# Designing a minibinder against rod shape-determining protein

This site on rod shape-determining protein poses a problem of mixed chemistry. Phenylalanine and methionine side chains lie beside acidic residues and backbone carbonyls, so a binder has to cover greasy surface without stranding the polar groups around it.

Target sequence: MLGKKKKIHRKKGVNVNGTFIPTSVVRHSSPGHEMNTMSERLYIGIDLGTYQSTVMSSEGVMTTIETVVGKPKDPVARNFLGRDVVFGEDAIKHRLACNLFRPLEHGVAQDDEENLSAAKAFVTHLIENCDPEEYDEVLGVICSPSHISFTDKTNLVSILRGLVNGIMVVSEPFAVAFGLDQIAGSIVVDIGAGTTDIARIYGTFPTDDDQVTIEEAGDWLDHRLMNLINKKYAGAQLTQSMVRRWKEEGSYVGDDSHEFMVDLSVDGKKQNVDIGDLVRLACNELVPHIVEGVKNIVAGADPEYQSVLRNNIILAGGGSLIGGLAERVAQHLADIGDVTVWCAEDPVVRVADGALKLAGAMPDEMYTSIE

Starting binder, 73 residues: MFSFLDDDDDSLFYLSDSQQEFLANFFADIVREKRRRGASDSSVRAFVASIIRWMRRAGFSPEQIERFRREMQ

Backbone model:
């Protein structure tokens, strides 16, 4: 996932009607004014994830980048790369020449100067895909899990200084529910790479009591699948990156096995093997954890709302793409009554999309100014 | 002065009745908190007026806007 392919941003004076109004007419202004006064503002919605991050803008940019920063290992690597830093897929491509950082893996660290520098570089790179410098004012809604500490939020403001003029931080599950127009009673299950976040949403921003975070998520599944493959194929040569790719391509739950052929190196010999049943077994292990989290969220809710909530359970995040997951979760919830579980379309971008929609729905007074 | 929702035809910012109701309640909670913390009557009135102007630009229904106005008095 690299760059913006088709996005036309307002260019400096190139479009007669405006660098600063990507879908509207560029204005010519008096001396000291830019020619696009009505569209000198950019709104952005940002999902800062531990594995991948997405930015979406009011001008139609949509970019998802793996949350990885690569810095050259030494001066020879620096000369080879021609850059002091590389990001995302580019960092993975050059991983032998780089020290790799996942700067958001443990939140925004306050006392790790190199990690904070990497986080700043990554967030700068992500937002620059929206051409923020072409606009007089940039306002952003940033999604983060509700459990982010006060210190992490302070570091986030520090990282964003100079990139945006105002921010509002909202929870990821709420952004999903808002974007889908499901805020009148829903449970959002956001299955990400590092965590699965489960929240009940009914007409207000969720509080800590409305949410739970569990560690069983995409990375956890990768390790489960690696363990199963290693158990069946002694001598298998695996990386998490290989297993993640296979999981993303072939993940499913259920009682019936499906064929999924992959090329596996075993003691240096390439073999084409069927890992379909192993993928199924690994993915099935996630279901009880999600079910327990949802049951806890339902049980903690006002009894008058429990039925409404369990009849609108929404799977989001990359993990919602596991085939059959909604049906199997519903089956495992049947003992608490009637339930309805469904998957958000385009689940990887739902957080950023909801954040952008919130940004467009907020008057200026709701933003925290960043100088 | 810049307005995000000078939106004659931008469906990006279409808000459902549920979204409008949520936002109106959210704005009302902010006004109530400002009063509870001792903000001056004039500053609160200015804030409410700016919110109402924004709600009109954002296409909130007249009924939602009037409900908000009444509740903030």
């Amino acid at each position: 996932m690299l760059g913006k392919k088709k996005k036309i941003h307002r260019k400096k004076g190139v479009n007669v009607n405006g660098t600063f109004i990507p879908t509207s007419v560029v204005r010519h202004s008096s001396p000291g004014h830019e020619m696009n006064t009505m569209s000198e503002r950019l709104y952005i919605g940002i999902d800062l994830g531990t594995y991948q991050s997405t930015v979406m803008s009011s001008e139609g940019v949509m970019t998802t980048i793996e949350t990885v920063v690569g810095k050259p290992k030494d001066p020879v690597a620096r000369n080879f790369l021609g850059r002091d830093v590389v990001f995302g897929e580019d960092a993975i491509k050059h991983r032998l020449a780089c020290n790799l950082f996942r700067p958001l893996e443990h939140g925004v660290a306050q006392d790790d100067e190199e990690n904070l520098s990497a986080a700043k570089a990554f967030v700068t790179h992500l937002i620059e895909n929206c051409d923020p410098e072409e606009y007089d004012e940039v306002l952003g809604v940033i999604c983060s899990p509700s459990h982010i500490s006060f210190t992490d939020k302070t570091n986030l403001v520090s990282i964003l200084r100079g990139l945006v003029n105002g921010i509002m931080v909202v929870s990821e599950p709420f952004a999903v529910a808002f974007g889908l127009d499901q805020i009148a009673g829903s449970i959002v299950v956001d299955i990400g790479a590092g965590t699965t976040d489960i929240a009940r949403i009914y007409g207000t921003f969720p509080t800590d009591d409305d949410q739970v975070t569990i560690e069983e998520a995409g990375d956890w599944l990768d390790h489960r699948l690696m363990n199963l493959i290693n158990k069946k194929y002694a001598g298998a040569q695996l990386t998490q990156s290989m297993v993640r790719r296979w999981k993303e391509e072939g993940s499913y739950v259920g009682d019936d096995s499906h064929e999924f052929m992959v090329d596996l190196s075993v003691d240096g010999k390439k073999q084409n093997v069927d890992i379909g049943d192993l993928v199924r077994l690994a993915c099935n292990e996630l279901v009880p954890h999600i079910v327990e989290g949802v049951k806890n969220i339902v049980a903690g809710a006002d009894p008058e709302y429990q039925s409404v909530l369990r009849n609108n359970i929404i799977l989001a995040g990359g993990g919602s793409l596991i085939g059959g997951l909604a049906e199997r979760v519903a089956q495992h919830l049947a003992d608490i009554g009637d339930v309805t579980v469904w998957c958000a379309e385009d689940p990887v971008v739902r957080v950023a999309d909801g954040a952008l929609k919130l940004a467009g729905a907020m008057p200026d007074e709701m933003y925290t100014s960043i100088e | 002065m810049f307005s995000f929702l000078d939106d004659d035809d931008d469906s990006l910012f279409y808000l459902s009745d549920s979204q409008q109701e949520f936002l109106a309640n959210f704005f009302a909670d902010i006004v109530r908190e400002k009063r509870r913390r001792g903000a001056s009557d004039s500053s609160v009135r200015a804030f409410v007026a700016s919110i109402i102007r924004w709600m009109r630009r954002a296409g909130f229904s007249p009924e939602q806007i009037e409900r908000f106005r009444r509740e903030m008095q």

All structures and outcomes here reflect a prediction model's view of the interface, and none was measured in a laboratory.

At the start, the binder's first helix laid F22, L23, F26 and F27 across a nonpolar stretch of the target that included F178, F205, M362 and M366. Its second helix met target residues A361 to M366, and its N-terminal loop added further contacts. Each variant was compared with the parent, meaning the best design up to that point.

## I30Q

I30Q, in the binder's first helix, increased predicted affinity. Glutamine lay against target M366 just as isoleucine had, while the pose shifted and binder I51 moved from target P363 to M366. An amide may suit a partly exposed position, although the contacts do not establish the cause. This variant became the parent.

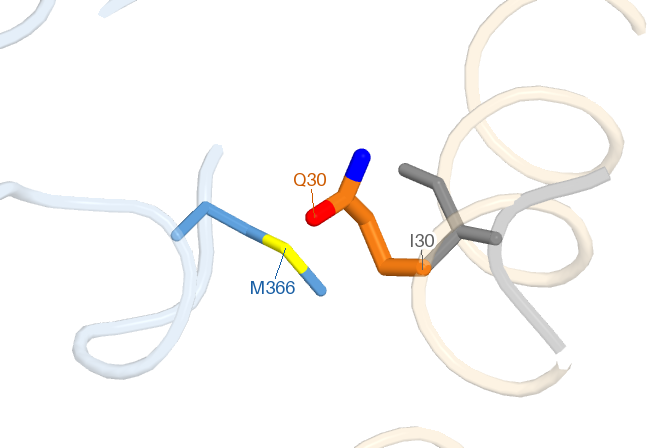
Binder mutation I30Q beside target M366, with the old side chain gray, the new one orange and target residues blue. Each close-up shows one of several predicted models, with close polar atoms joined by dashes; the text counts only contacts that most of the models share.

## L12F, L15W and F47V

Together, L12F, L15W and F47V ranked far worse. In the parent's loop, L12 had touched target P22 and L356, and L15 had touched target A361; F47, in the second helix, had rested against target E365. The variant could not be placed reliably on the target. Crowding in the loop or lost surface at position 47 could be responsible.

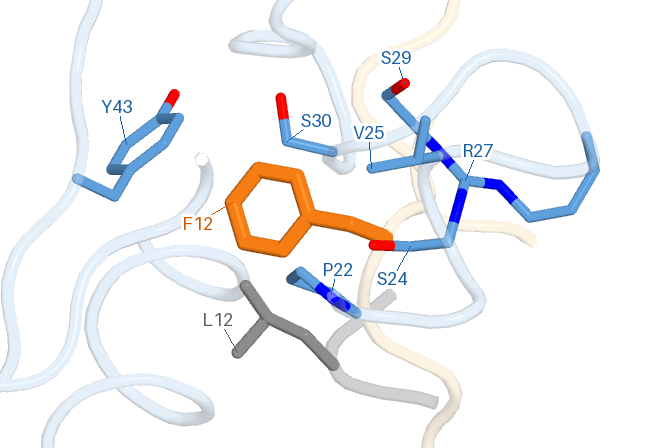
L12F near target P22, R27 and Y43, with the variant laid onto the parent's pose.

## Q19K, D29N and Q30I

Combining Q19K, D29N and Q30I in the first helix was predicted to impair binding severely. Lysine kept the glutamine's hydrogen bond to the backbone of target F178, position 29 had no stable contact either way, and isoleucine still met target M366. The binder sat differently, but these local contacts leave the loss unexplained.

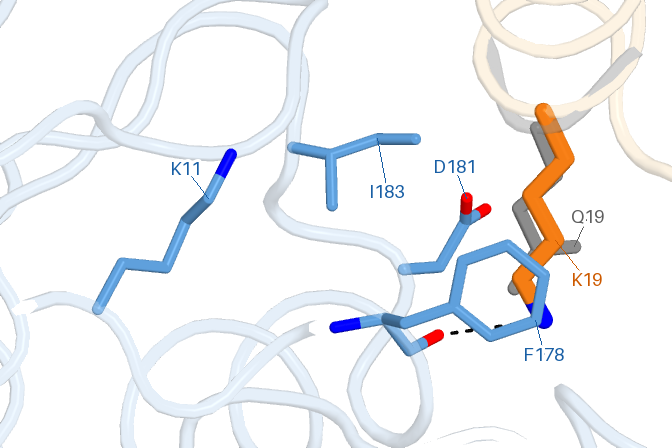
Q19K among target K11, F178, D181 and I183.

## Q19K

Alone, Q19K was predicted to be tolerated, ranking about level with the parent, which was retained. Lysine preserved the bond to the target F178 backbone and stayed against target D181, a plausible neighbor for a positive charge. It lost target I183, while binder F22 and L23 lost target G203 and F178, respectively. The previous large drop therefore seems to have required D29N, Q30I or both.

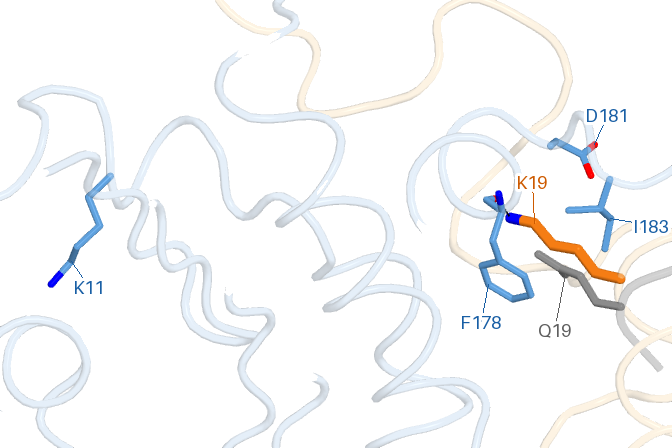
Q19K on its own, with target K11, F178, D181 and I183.

## D10L

Predicted affinity decreased with D10L in the binder's loop. Aspartate had only grazed target R10, and leucine found no lasting partner as the pose shifted. The mutation may have removed a weak electrostatic attraction or left a greasy side chain exposed.

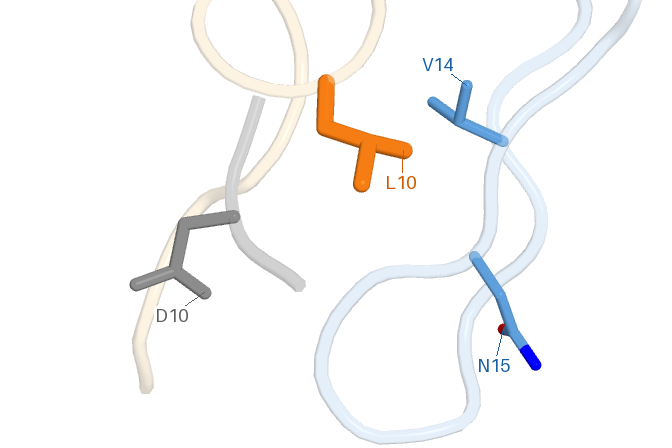
D10L near target V14 and N15, with the parent laid onto the new pose.

## I51A

I51A, in the second helix, was predicted to be very damaging. Isoleucine had leaned on target M366, and with alanine no dependable binding arrangement emerged. A methyl group probably cannot fill the same space, and it may also support the binder's own fold less well.

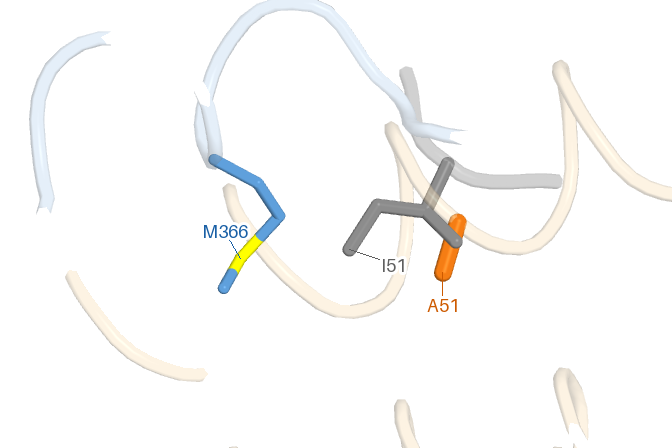
I51A beside target M366.

## F13Q, Q19R and F22Y

The variant carrying F13Q, Q19R and F22Y ranked far below the parent. Binder F13 had touched target R27 and G360, Q19 had bonded to the target F178 backbone, and F22 had nestled among target F174, F178, I183 and G203 to F205. The new pose was too uncertain to read. A tyrosine hydroxyl could be costly in that largely nonpolar pocket, but the other mutations may have contributed.

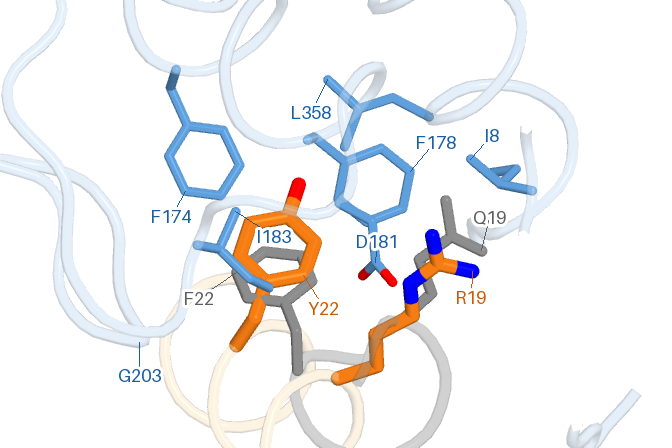
F22Y and Q19R with target residues including F174, F178, D181 and I183.

## Q19K, Q30I and Q64A

Q19K with Q30I and Q64A lowered predicted affinity. The pose differed, yet positions 19 and 30 kept their partners, and position 64, in the third helix, had no regular target contact before or after. Since Q19K alone was neutral and I30Q had helped, restoring isoleucine is the likeliest cause.

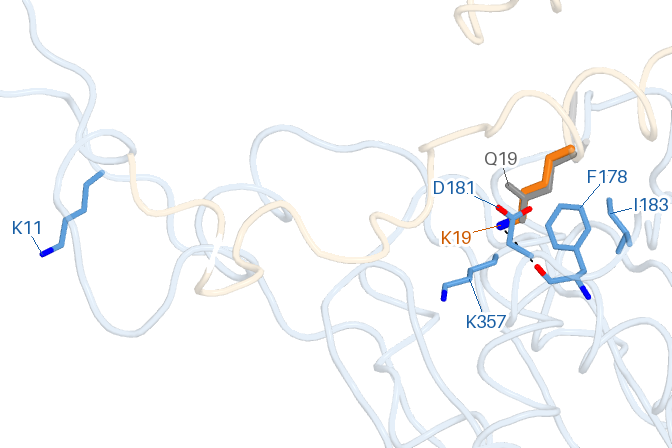
Q19K near target F178, D181, I183 and K357.

## Q19M, N25L and Q30L

A steep fall in predicted affinity followed Q19M, N25L and Q30L, all in the first helix. Q19 had bonded to the target F178 backbone, N25 had lacked a consistent partner, and Q30 had met target M366. The variant gave no trustworthy pose. Methionine cannot donate that side-chain hydrogen bond, and the leucines may have added exposed nonpolar surface, but these effects cannot be separated.

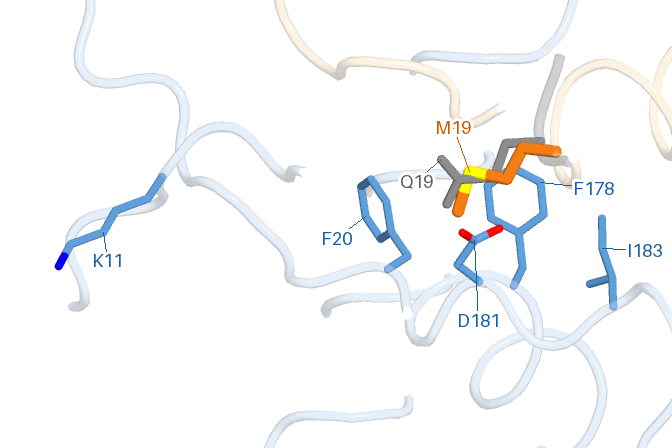
Q19M with target residues including F178, D181 and I183.

## F2V, F47Y and W54H

F2V, F47Y and W54H were jointly predicted to improve binding. Loop position 2 still had no settled contact, and tyrosine 47 kept the contact with target E365. In the second helix, histidine 54 gave up tryptophan's contact with target G360 but hydrogen-bonded to the backbone of M362 as well as A361. The smaller, more polar ring may fit this stretch of backbone better, though it was never tested alone.

In the shifted pose, binder I51 regained target P363, and binder R57 came near the like charge of target R41. All three mutations passed into the new parent.

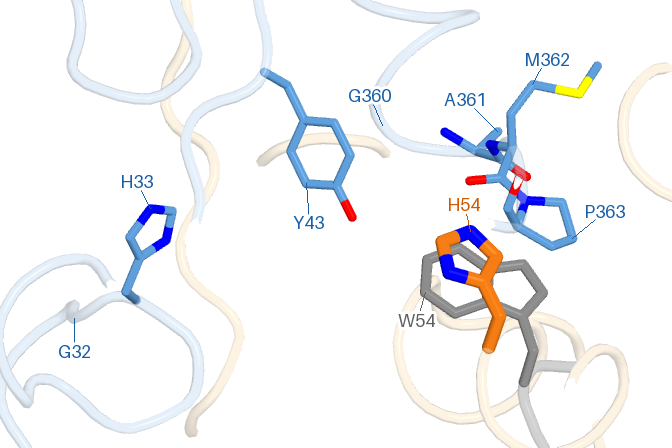
W54H with target residues including G360, A361, M362 and P363.

## Q64I

Q64I left predicted affinity essentially unchanged. Neither side chain engaged the target steadily. Binder F4 picked up target S58, Q19 lost target I183, and R57 moved away from target R41, with no net benefit. The parent stayed.

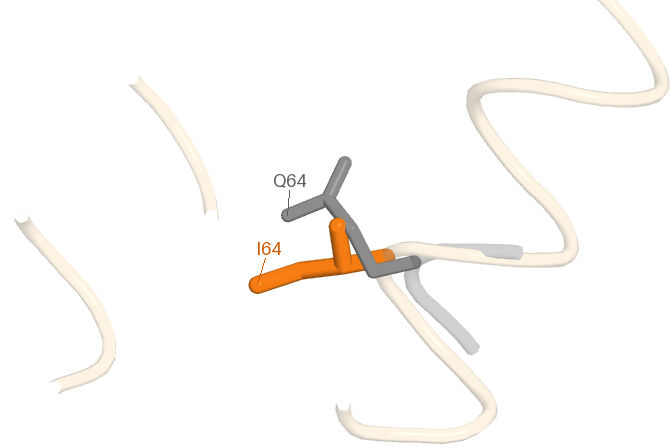
Q64I, with no target residue close enough to draw.

## Q19K, Y47F and A58R

The set Q19K, Y47F and A58R ranked better. Lysine 19 again kept the target F178 backbone bond while losing I183, and the restored phenylalanine 47 stayed on target E365. In the second helix, alanine 58 had only brushed target G360 and A361, whereas arginine hydrogen-bonded to target Y43 and the G360 backbone. Its reach and hydrogen-bond donors offer a plausible, though unisolated, explanation.

As the pose adjusted, binder S18 bonded to target D181 and L12 gained target S58 and K357, while L15, L23 and I51 lost contacts. This variant became the parent.

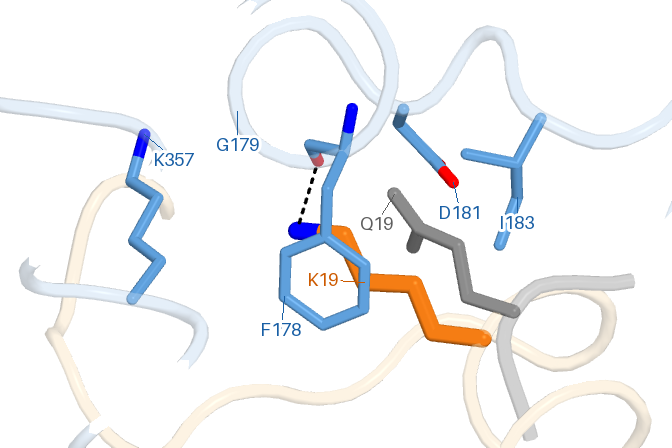
Q19K with target F178, G179, D181, I183 and K357.

## L12R, R37Q and Q64I

L12R, R37Q and Q64I made little difference to the ranking. Arginine 12 kept target L356 and K357 but exchanged contacts with S58 and G360 for a hydrogen bond to the target S57 backbone. Binder F13 moved from target Y43 toward S58 and L356, and positions 37 and 64 remained without firm partners. Gains and losses may have canceled, and the mutations were not kept.

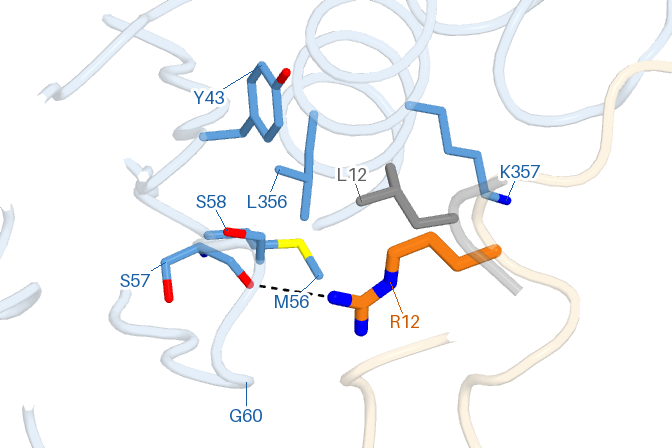
L12R with target residues including S57, S58, L356 and K357.

## What the predictions favor

The best design carried F2V, Q19K, I30Q, W54H and A58R. It ranked far better than the start, with a confidently predicted interface.

Final sequence: MVSFLDDDDDSLFYLSDSKQEFLANFFADQVREKRRRGASDSSVRAFVASIIRHMRRRGFSPEQIERFRREMQ

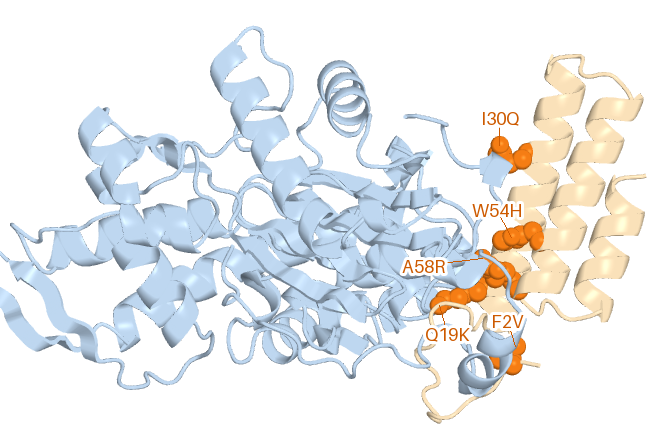
The final complex, with the target pale blue, the binder pale orange and side chains that differ from the start as orange spheres.

The predictions favor a nonpolar center with polar edges. Binder F22, L23, F26 and F27 carried that center, covering target F174, I183, F205, M362, P363 and M366. Nearby, position 51 needed more bulk than alanine, and either phenylalanine or tyrosine served at 47.

Around the center, the favored designs offered hydrogen-bond donors: binder S16 and S18 to target D181, glutamine or lysine at 19 to the target F178 backbone, and binder S50 to target E365. Binder H54 and R58 reached the target backbone at A361 and G360, although each arrived alongside other mutations.

The predictions argue against trimming I51, replacing Q30 with isoleucine or putting leucine in place of D10. Adding polarity at F22 or bulk at L12 and L15 also looks risky, but that evidence comes only from combined mutations.